# Designing a minibinder against the sulfur carrier protein ThiS

Target, ThiS: MTALPTEPTEPNEPNGPTETISVNGEPRPLAPGTTVAALVATMTSASKGVAVAVNEDVVPRSLWPDTVLGAGDRVEVLTAVQGG

Starting binder: SLLEKKRKRLKALILDFFDIVEDFPQSEKEKKIAKKIIKNLFRARREPYKEALKDIEKDINKFEKIVEKSKDKKKKKKVMEELKKLRKIIKELQ

Predicted starting complex, target first:
């Protein structure tokens, strides 16, 4: 009995949040297809006074809408209104 | 704590520098150097930080040389003011 050669992807299963990222050192659930722009929008409405790095690589503001976050990404979001 | 105050100063530098750099068109060379400066400012908020500060100082010098050639007077003025602030604080943290 030869099953379809489709290899199951790693545990990318749809039961609640599908993936987890780290935001400022804290685990956070990630909806599939979430962009840096979408993530920032959940934290502040401001476009100034916000800096983002993904996996220690700074993301220019023009690329926020096109930068898709994935499982295991380490995101640092600095804002003037966020604690510290 | 002194560590928390340092992290807050570096956070303010990151936010201000990022905003200034993003407010103006950047050449490819400027983009690369600005990214290195911002990356090392993030590193300087973690330990160990002395090498990050030295790297930032070197890259400030490189960025200044490029920006001095800019034809955009508003960009030149704003960026040079920010780089002077950045250099002052980086030296105080060393």
């Amino acid at each position: 009995m030869t099953a379809l050669p489709t290899e199951p992807t790693e545990p990318n299963e749809p039961n609640g949040p599908t993936e987890t990222i780290s935001v400022n050192g804290e685990p956070r659930p990630l909806a599939p297809g979430t962009t840096v722009a979408a993530l920032v929008a959940t934290m502040t409405s401001a476009s100034k006074g916000v800096a983002v790095a993904v996996n220690e690589d700074v993301v220019p503001r023009s690329l926020w809408p096109d930068t898709v976050l994935g499982a295991g990404d380490r995101v640092e979001v600095l804002t003037a209104v966020q604690g510290g | 704590s002194l560590l928390e105050k340092k992290r807050k100063r570096l956070k303010a530098l990151i936010l201000d520098f990022f905003d200034i750099v993003e407010d103006f068109p950047q050449s490819e060379k400027e983009k690369k150097i600005a990214k290195k400066i911002i990356k090392n400012l993030f590193r300087a908020r973690r330990e160990p930080y002395k090498e990050a500060l030295k790297d930032i100082e070197k890259d400030i010098n490189k960025f200044e040389k490029i920006v001095e050639k800019s034809k955009d007077k508003k960009k030149k003025k704003k960026v040079m003011e920010e780089l002077k602030k950045l250099r002052k604080i980086i030296k105080e943290l060393q």

None of these binders was made or tested in a lab, so every structure and binding outcome here is a prediction.

## The second helix near target Glu56 and Leu78

The first mutant combines Lys39 to His with Arg45 to Ile, both in the binder's second helix. The predicted effect on binding is a large impairment. In the starting design, Lys39 only grazes target Glu56 and Arg45 only grazes target Leu78, yet the mutant cannot be placed reliably on the target. Such light contacts don't explain so large a loss. The starting design remains the current lead.

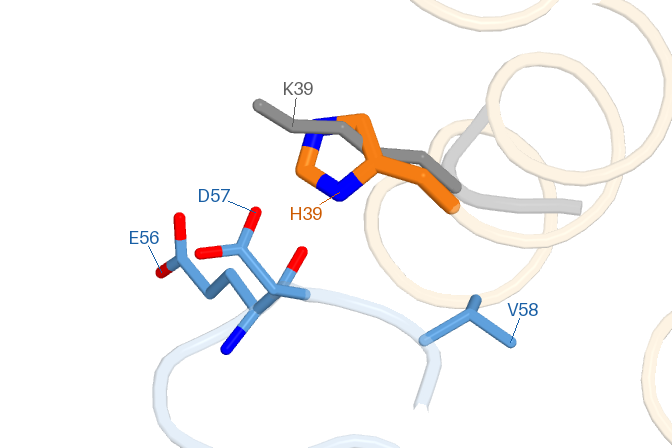
Binder Lys39 to His, with the old side chain in gray, the new one in orange, and target Glu56, Asp57 and Val58 in blue. These views use one predicted model apiece and draw its polar contacts as dashes; the discussion ignores those that don't recur across predictions.

## The first helix and the target's loops

Should the binder carry Lys11 to Ser and Asp19 to Trp, both in the first helix, its affinity is predicted to fall. Lys11 hydrogen-bonds to the backbone of target Thr79, Gln82 and Gly84, whereas the short serine just rests against target Leu78. Trp19 lies along target Ser47, Lys48 and Gly49, but gives up the aspartate's hydrogen bond to the Gly49 backbone and its salt bridge to target Arg61. Binder Glu22 also lets go of Arg61. The new packing probably fails to repay the lost polar contacts.

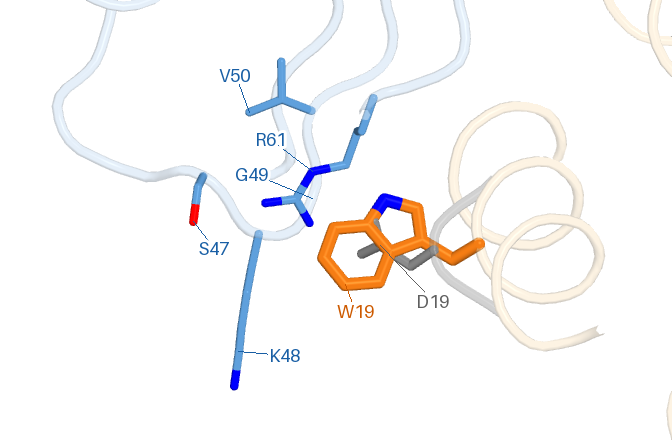
Binder Asp19 to Trp beside target Ser47, Lys48, Gly49 and Arg61.

With Asp23 to Asn in the first helix and Ser70 to Glu in a loop, the modelled interface becomes weaker. Asparagine is about the size of aspartate but has no charge, and the salt bridge to target Lys48 disappears. Nearby, binder Asp19 loses its links to target Gly49 and Arg61. Position 70 has no lasting contact either way, so Asn23 is the likelier cause. Neither substitution is kept.

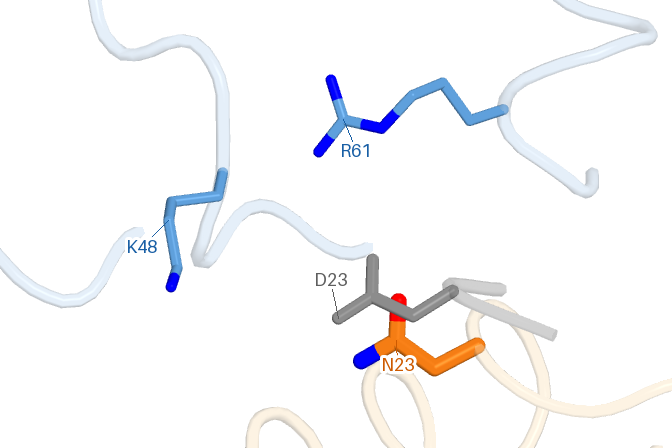
Binder Asp23 to Asn with target Lys48 and Arg61.

## Both helices around target Val58 and Arg61

Lys35 to Leu with Lys39 to Gln, in the second helix, is expected to leave affinity about where it is. Leucine sits against target Val58 just as the lysine does. Gln39 hydrogen-bonds to target Asp57 and the backbone of Glu56, but binder Glu22 loses its hydrogen bond to the target Arg61 backbone. Gains and losses may simply cancel, and the current lead stays.

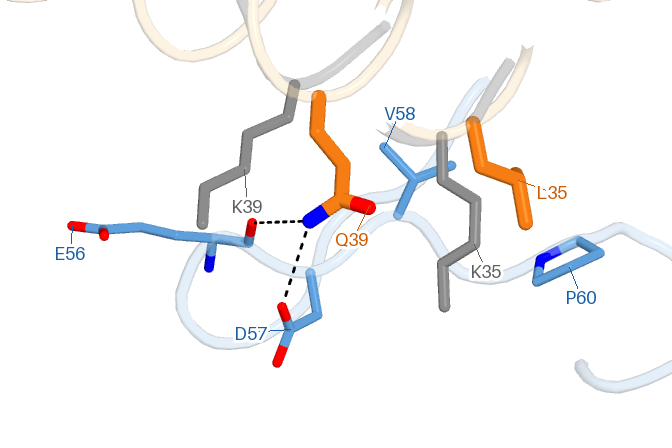
Binder Lys39 to Gln and Lys35 to Leu near target Glu56, Asp57 and Val58.

For Lys11 to Thr, Glu22 to Ile and Lys39 to Arg together, the prediction is a severe loss of binding. No credible complex emerges, so only the old contacts offer clues. Threonine is probably too short to replace Lys11's hydrogen bonds to the target's tail, and an isoleucine side chain cannot bond to the backbone of target Arg61 as Glu22 does. The three effects can't be separated.

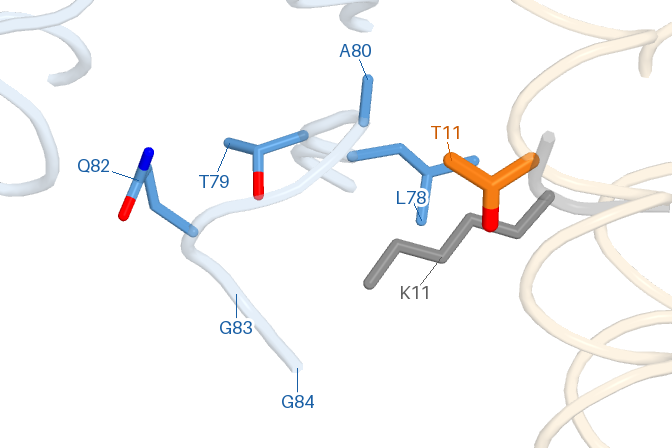
Binder Lys11 to Thr alongside target Leu78, Thr79, Gln82 and Gly84.

If the binder takes Glu22 to Asp in the first helix and Arg46 to Leu in the second, its computed affinity drops sharply. The binding geometry becomes uncertain. Aspartate keeps the charge but is one carbon shorter, which may put the backbone of target Arg61 out of reach. Leucine, meanwhile, cannot reproduce Arg46's salt bridge to target Glu76. The starting design still leads.

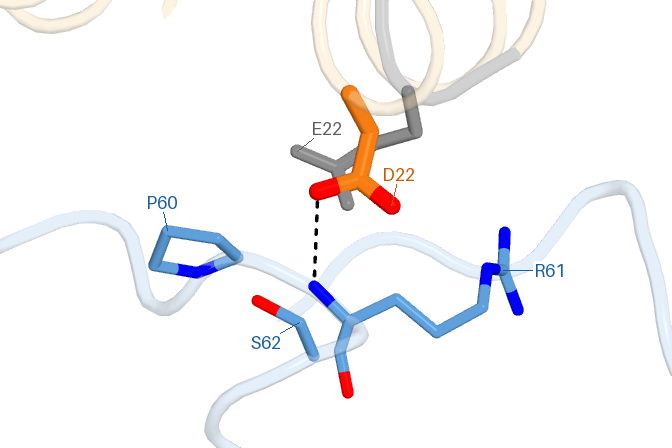
Binder Glu22 to Asp next to target Pro60, Arg61 and Ser62.

Under Phe18 to Trp in the first helix and Phe42 to Met in the second, the interface is predicted to grow stronger. Tryptophan keeps the phenylalanine's contacts with target Ala51, Val58 and Pro60, though not Val50. Met42 touches target Leu78, where Phe42 also reaches Ala53 and Glu76, and binder Lys35 gains a hydrogen bond to the target Val58 backbone. A broader ring and a flexible partner may fit this nonpolar surface better, although neither can be credited alone. This mutant becomes the current lead.

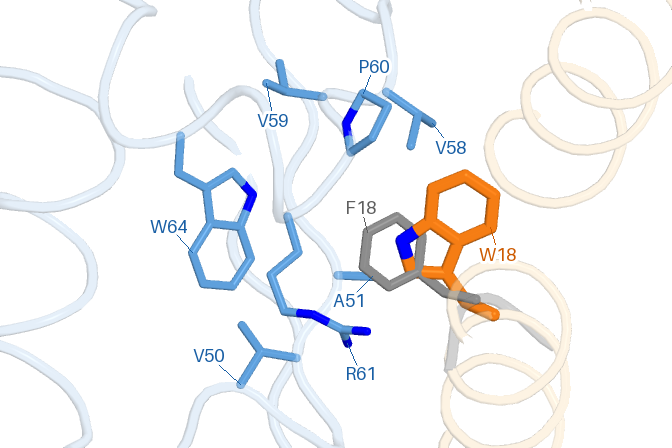
Binder Phe18 to Trp among target Val50, Ala51, Val58 and Pro60.

Asp19 to Glu, paired with Ile38 to Leu in the second helix, is expected to lower affinity greatly. Glu19 keeps the hydrogen bond to target Gly49 and trades packing against Lys48 for a salt bridge with Arg61. Leu38 meets target Val58, as isoleucine does. These contacts don't account for the drop, a reminder that conservative substitutions can be costly. Both are discarded.

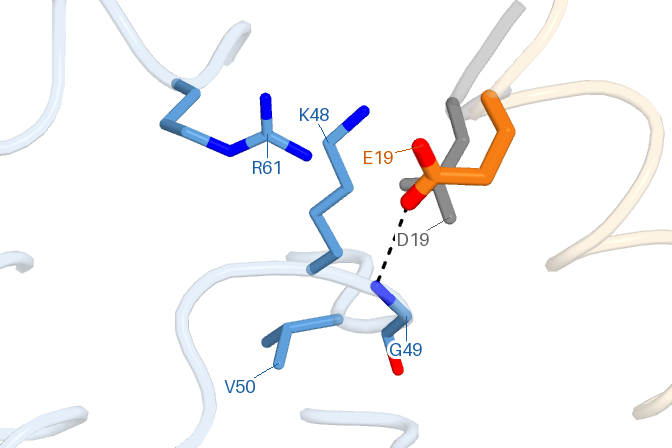
Binder Asp19 to Glu with target Lys48, Gly49 and Arg61.

## The target's strands and their charged rim

Leu15 to Phe, Glu22 to Phe and Arg46 to Pro give a large predicted impairment, with no dependable bound structure. Leu15, in the first helix, nestles among target Gly49, Val50, Ala51, Leu78 and Thr79, where a rigid ring may not fit. The other two substitutions remove the side chains that pair with target Arg61 and Glu76, and proline can also distort a helix.

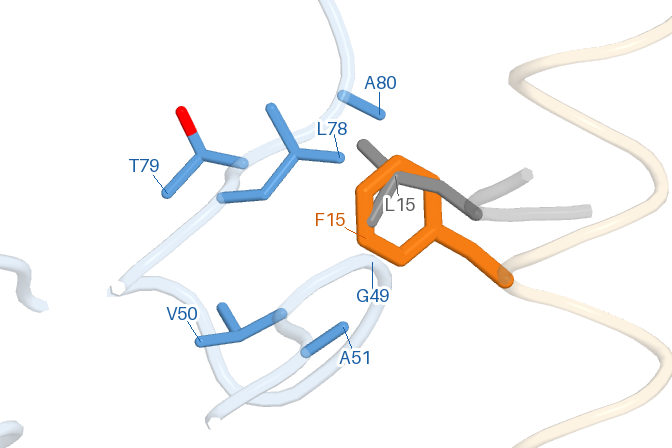
Binder Leu15 to Phe amid target Gly49, Ala51, Leu78 and Thr79.

Should the second helix carry Ile38 to Leu, Lys39 to Glu and Arg46 to Pro, affinity is predicted to fall steeply. Leu38 adds target Ala51 to its Val58 contact. Glu39 exchanges the lysine's packing against target Glu56 for a hydrogen bond to the Val58 backbone, but brings a negative charge close to target Asp57. Pro46 forfeits the salt bridge to target Glu76. Removing positive charges beside these acidic residues plausibly hurts, and the current lead is unchanged.

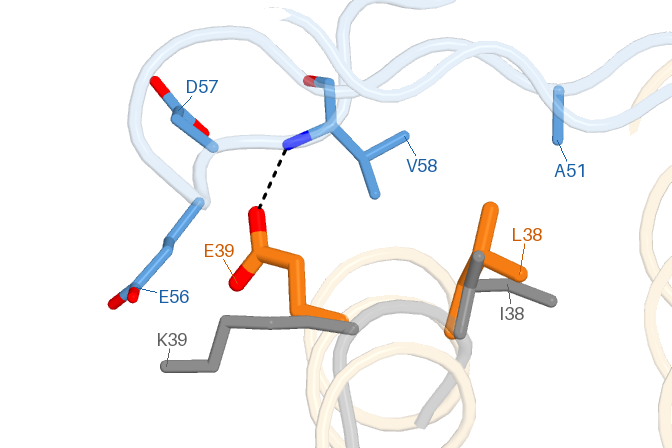
Binder Lys39 to Glu and Ile38 to Leu facing target Ala51, Glu56, Asp57 and Val58.

With Glu22 to Gln and Asp23 to Glu in the first helix, the computed interface becomes stronger. Glutamine loses the salt bridge to target Arg61 but keeps the hydrogen bond to its backbone, suggesting that position 22 needs reach and polarity more than charge. Glu23 drops the aspartate's pairing with target Lys48. Salt bridges appear elsewhere, from binder Asp19 to target Arg61 and from binder Arg43 to target Glu56, and may explain the gain. Both substitutions join the current lead.

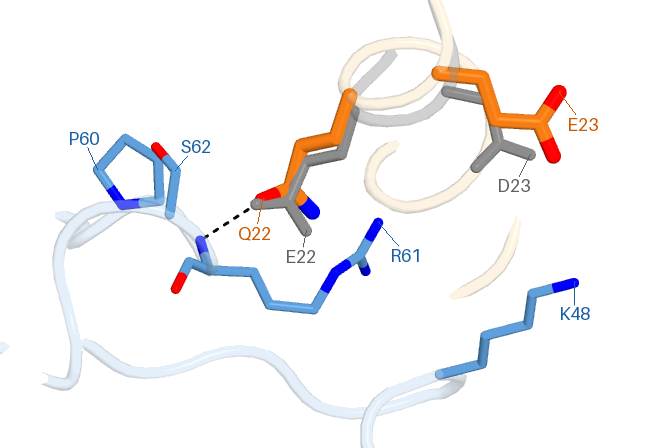
Binder Glu22 to Gln and Asp23 to Glu near target Lys48, Pro60 and Arg61.

Reverting Trp18 to Phe, along with Ile38 to Leu and Asp59 to Tyr, is expected to reduce affinity. Phe18 keeps the tryptophan's partners and adds target Val50, Val59 and Trp64, so touching more residues is no guarantee of improvement. Leu38 stays on target Val58, and binder position 59, in the third helix, has no stable contact before or after. Binder Asp19, Gln22 and Lys39 each lose some packing, which may contribute. The mutant is set aside.

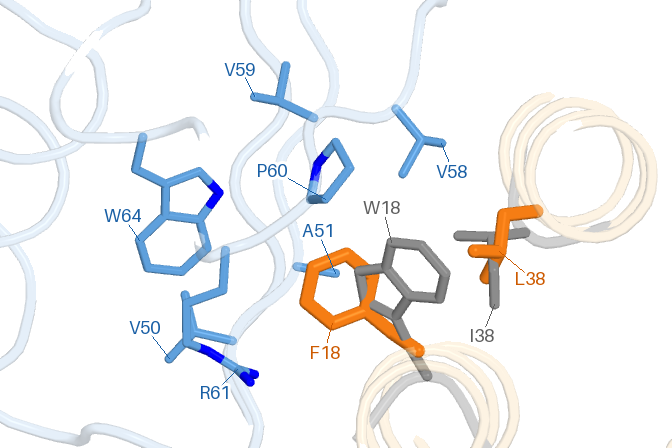
Binder Trp18 to Phe and Ile38 to Leu with target Ala51, Val58, Pro60 and Trp64.

For Gln22 to Tyr plus Met42 to Leu, the prediction is much poorer binding, and the binder finds no convincing position on the target. Tyrosine is probably too bulky to mimic glutamine's hydrogen bond to the target Arg61 backbone. Branched leucine may also fit less easily than methionine against target Glu76 and Leu78. Either could be responsible.

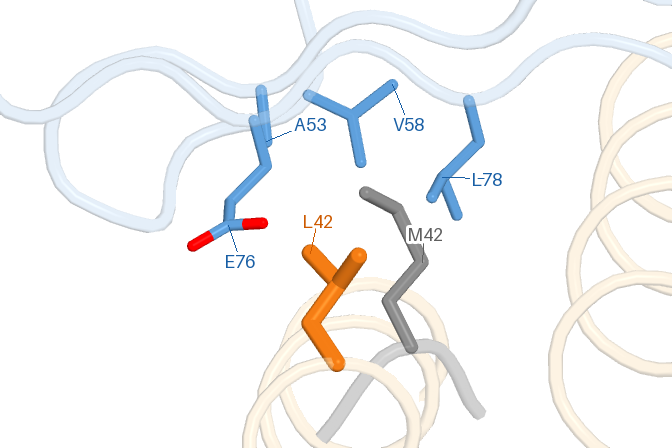
Binder Met42 to Leu opposite target Ala53, Glu76 and Leu78.

## The second helix across target Glu56, Val58 and Leu78

If the binder carries Ile38 to Trp and Arg43 to Lys, its predicted affinity falls a long way. There is no trustworthy structure to inspect, but Ile38 sits directly against target Val58, where tryptophan could crowd the two proteins apart. Lysine retains Arg43's charge, though its shorter reach might compromise the salt bridge to target Glu56. Neither is carried forward.

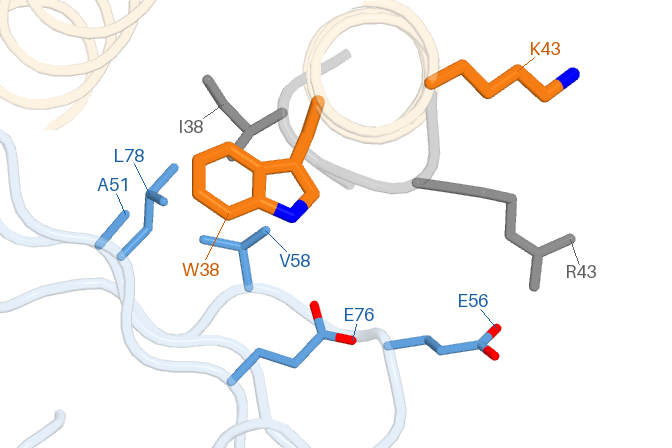
Binder Ile38 to Trp and Arg43 to Lys near target Ala51, Glu56 and Val58.

Under Lys31 to Glu and Arg45 to Gln in the second helix, plus Lys76 to Arg in the fourth, the modelled interface strengthens. Gln45 settles against target Leu78, which the arginine only brushes. Glu31 comes just within reach of target Pro60, while binder position 76 still makes no lasting contact. Binder Leu41 now meets Leu78 in place of Lys11 and Ile14, and Met42 reaches target Ala51. Closer seating of the second helix is a reasonable explanation, and all three substitutions enter the current lead.

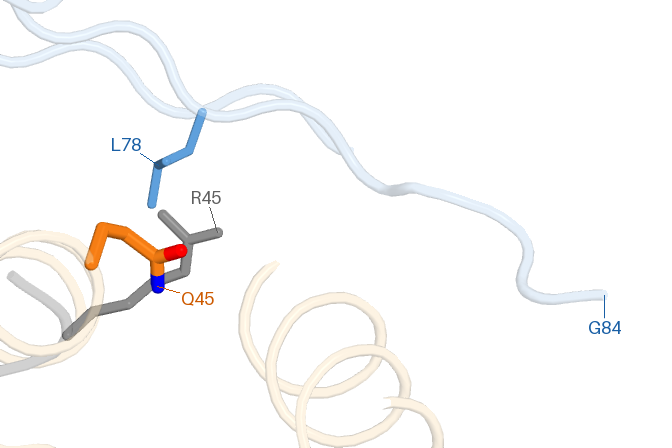
Binder Arg45 to Gln beside target Leu78 and Gly84.

Trp18 to Phe, Gln22 to Glu and Lys35 to Leu are together expected to cut affinity heavily. Phe18 loses the tryptophan's contact with target Pro60 while picking up Val50 and Arg61. Glu22 merely skims the target, without glutamine's bond to the Arg61 backbone, and Leu35 cannot make lysine's bond to the target Val58 backbone. Each of these residues is tolerated in an earlier design, so their cost probably depends on context. The current lead stands.

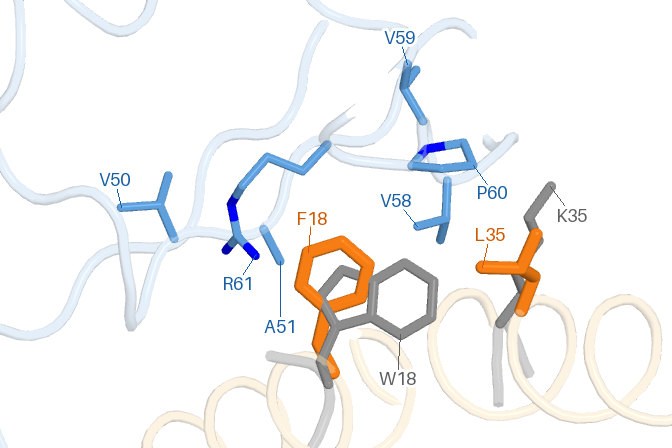
Binder Trp18 to Phe and Lys35 to Leu around target Ala51, Val58, Pro60 and Arg61.

## The whole interface

The best design carries Phe18 to Trp, Glu22 to Gln, Asp23 to Glu, Lys31 to Glu, Phe42 to Met, Arg45 to Gln and Lys76 to Arg. It is predicted to bind far better than the start, through a confidently modelled interface.

Final binder: SLLEKKRKRLKALILDFWDIVQEFPQSEKEEKIAKKIIKNLMRAQREPYKEALKDIEKDINKFEKIVEKSKDKKKRKKVMEELKKLRKIIKELQ

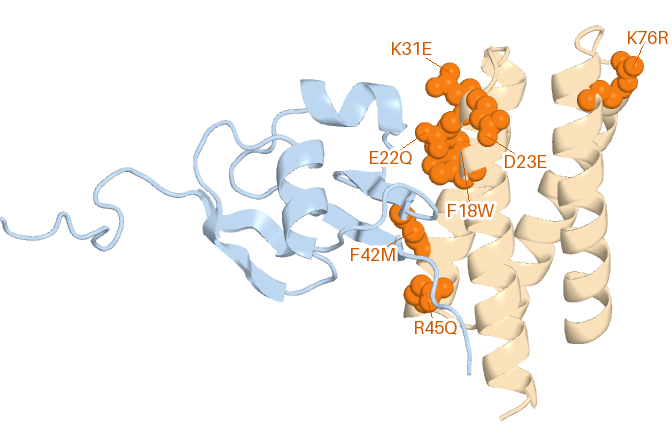
The final complex, with the target in pale blue, the binder in pale orange and the side chains that differ from the start as orange spheres.

For ThiS, the predictions favor two helices that cover the nonpolar surface formed by target Ala51, Val58, Pro60 and Leu78. On the binder, that means leucine at 15, a broad tryptophan ring at 18, isoleucine at 38 and flexible methionine at 42, with Leu41 and Gln45 closing over Leu78.

Around that core, they favor polar side chains that reach the target's backbone: binder Asp19 to Gly49, Gln22 to Arg61, Lys35 to Val58 and Lys39 to Glu56. Complementary charges complete the rim, with binder Asp19 opposite target Arg61 and binder Arg46 opposite target Glu76.

The predictions disfavor shortening position 22 or making it hydrophobic or aromatic, replacing Arg46 with leucine or proline, and putting an acid at 39 beside target Asp57. Mutants with a short side chain at 11 or a ring at 15 or 19 also fare worse, as does every one that replaces Ile38, even with leucine. Because each mutant changes several residues at once, these preferences are inferences from combinations, strongest where the same pattern recurs.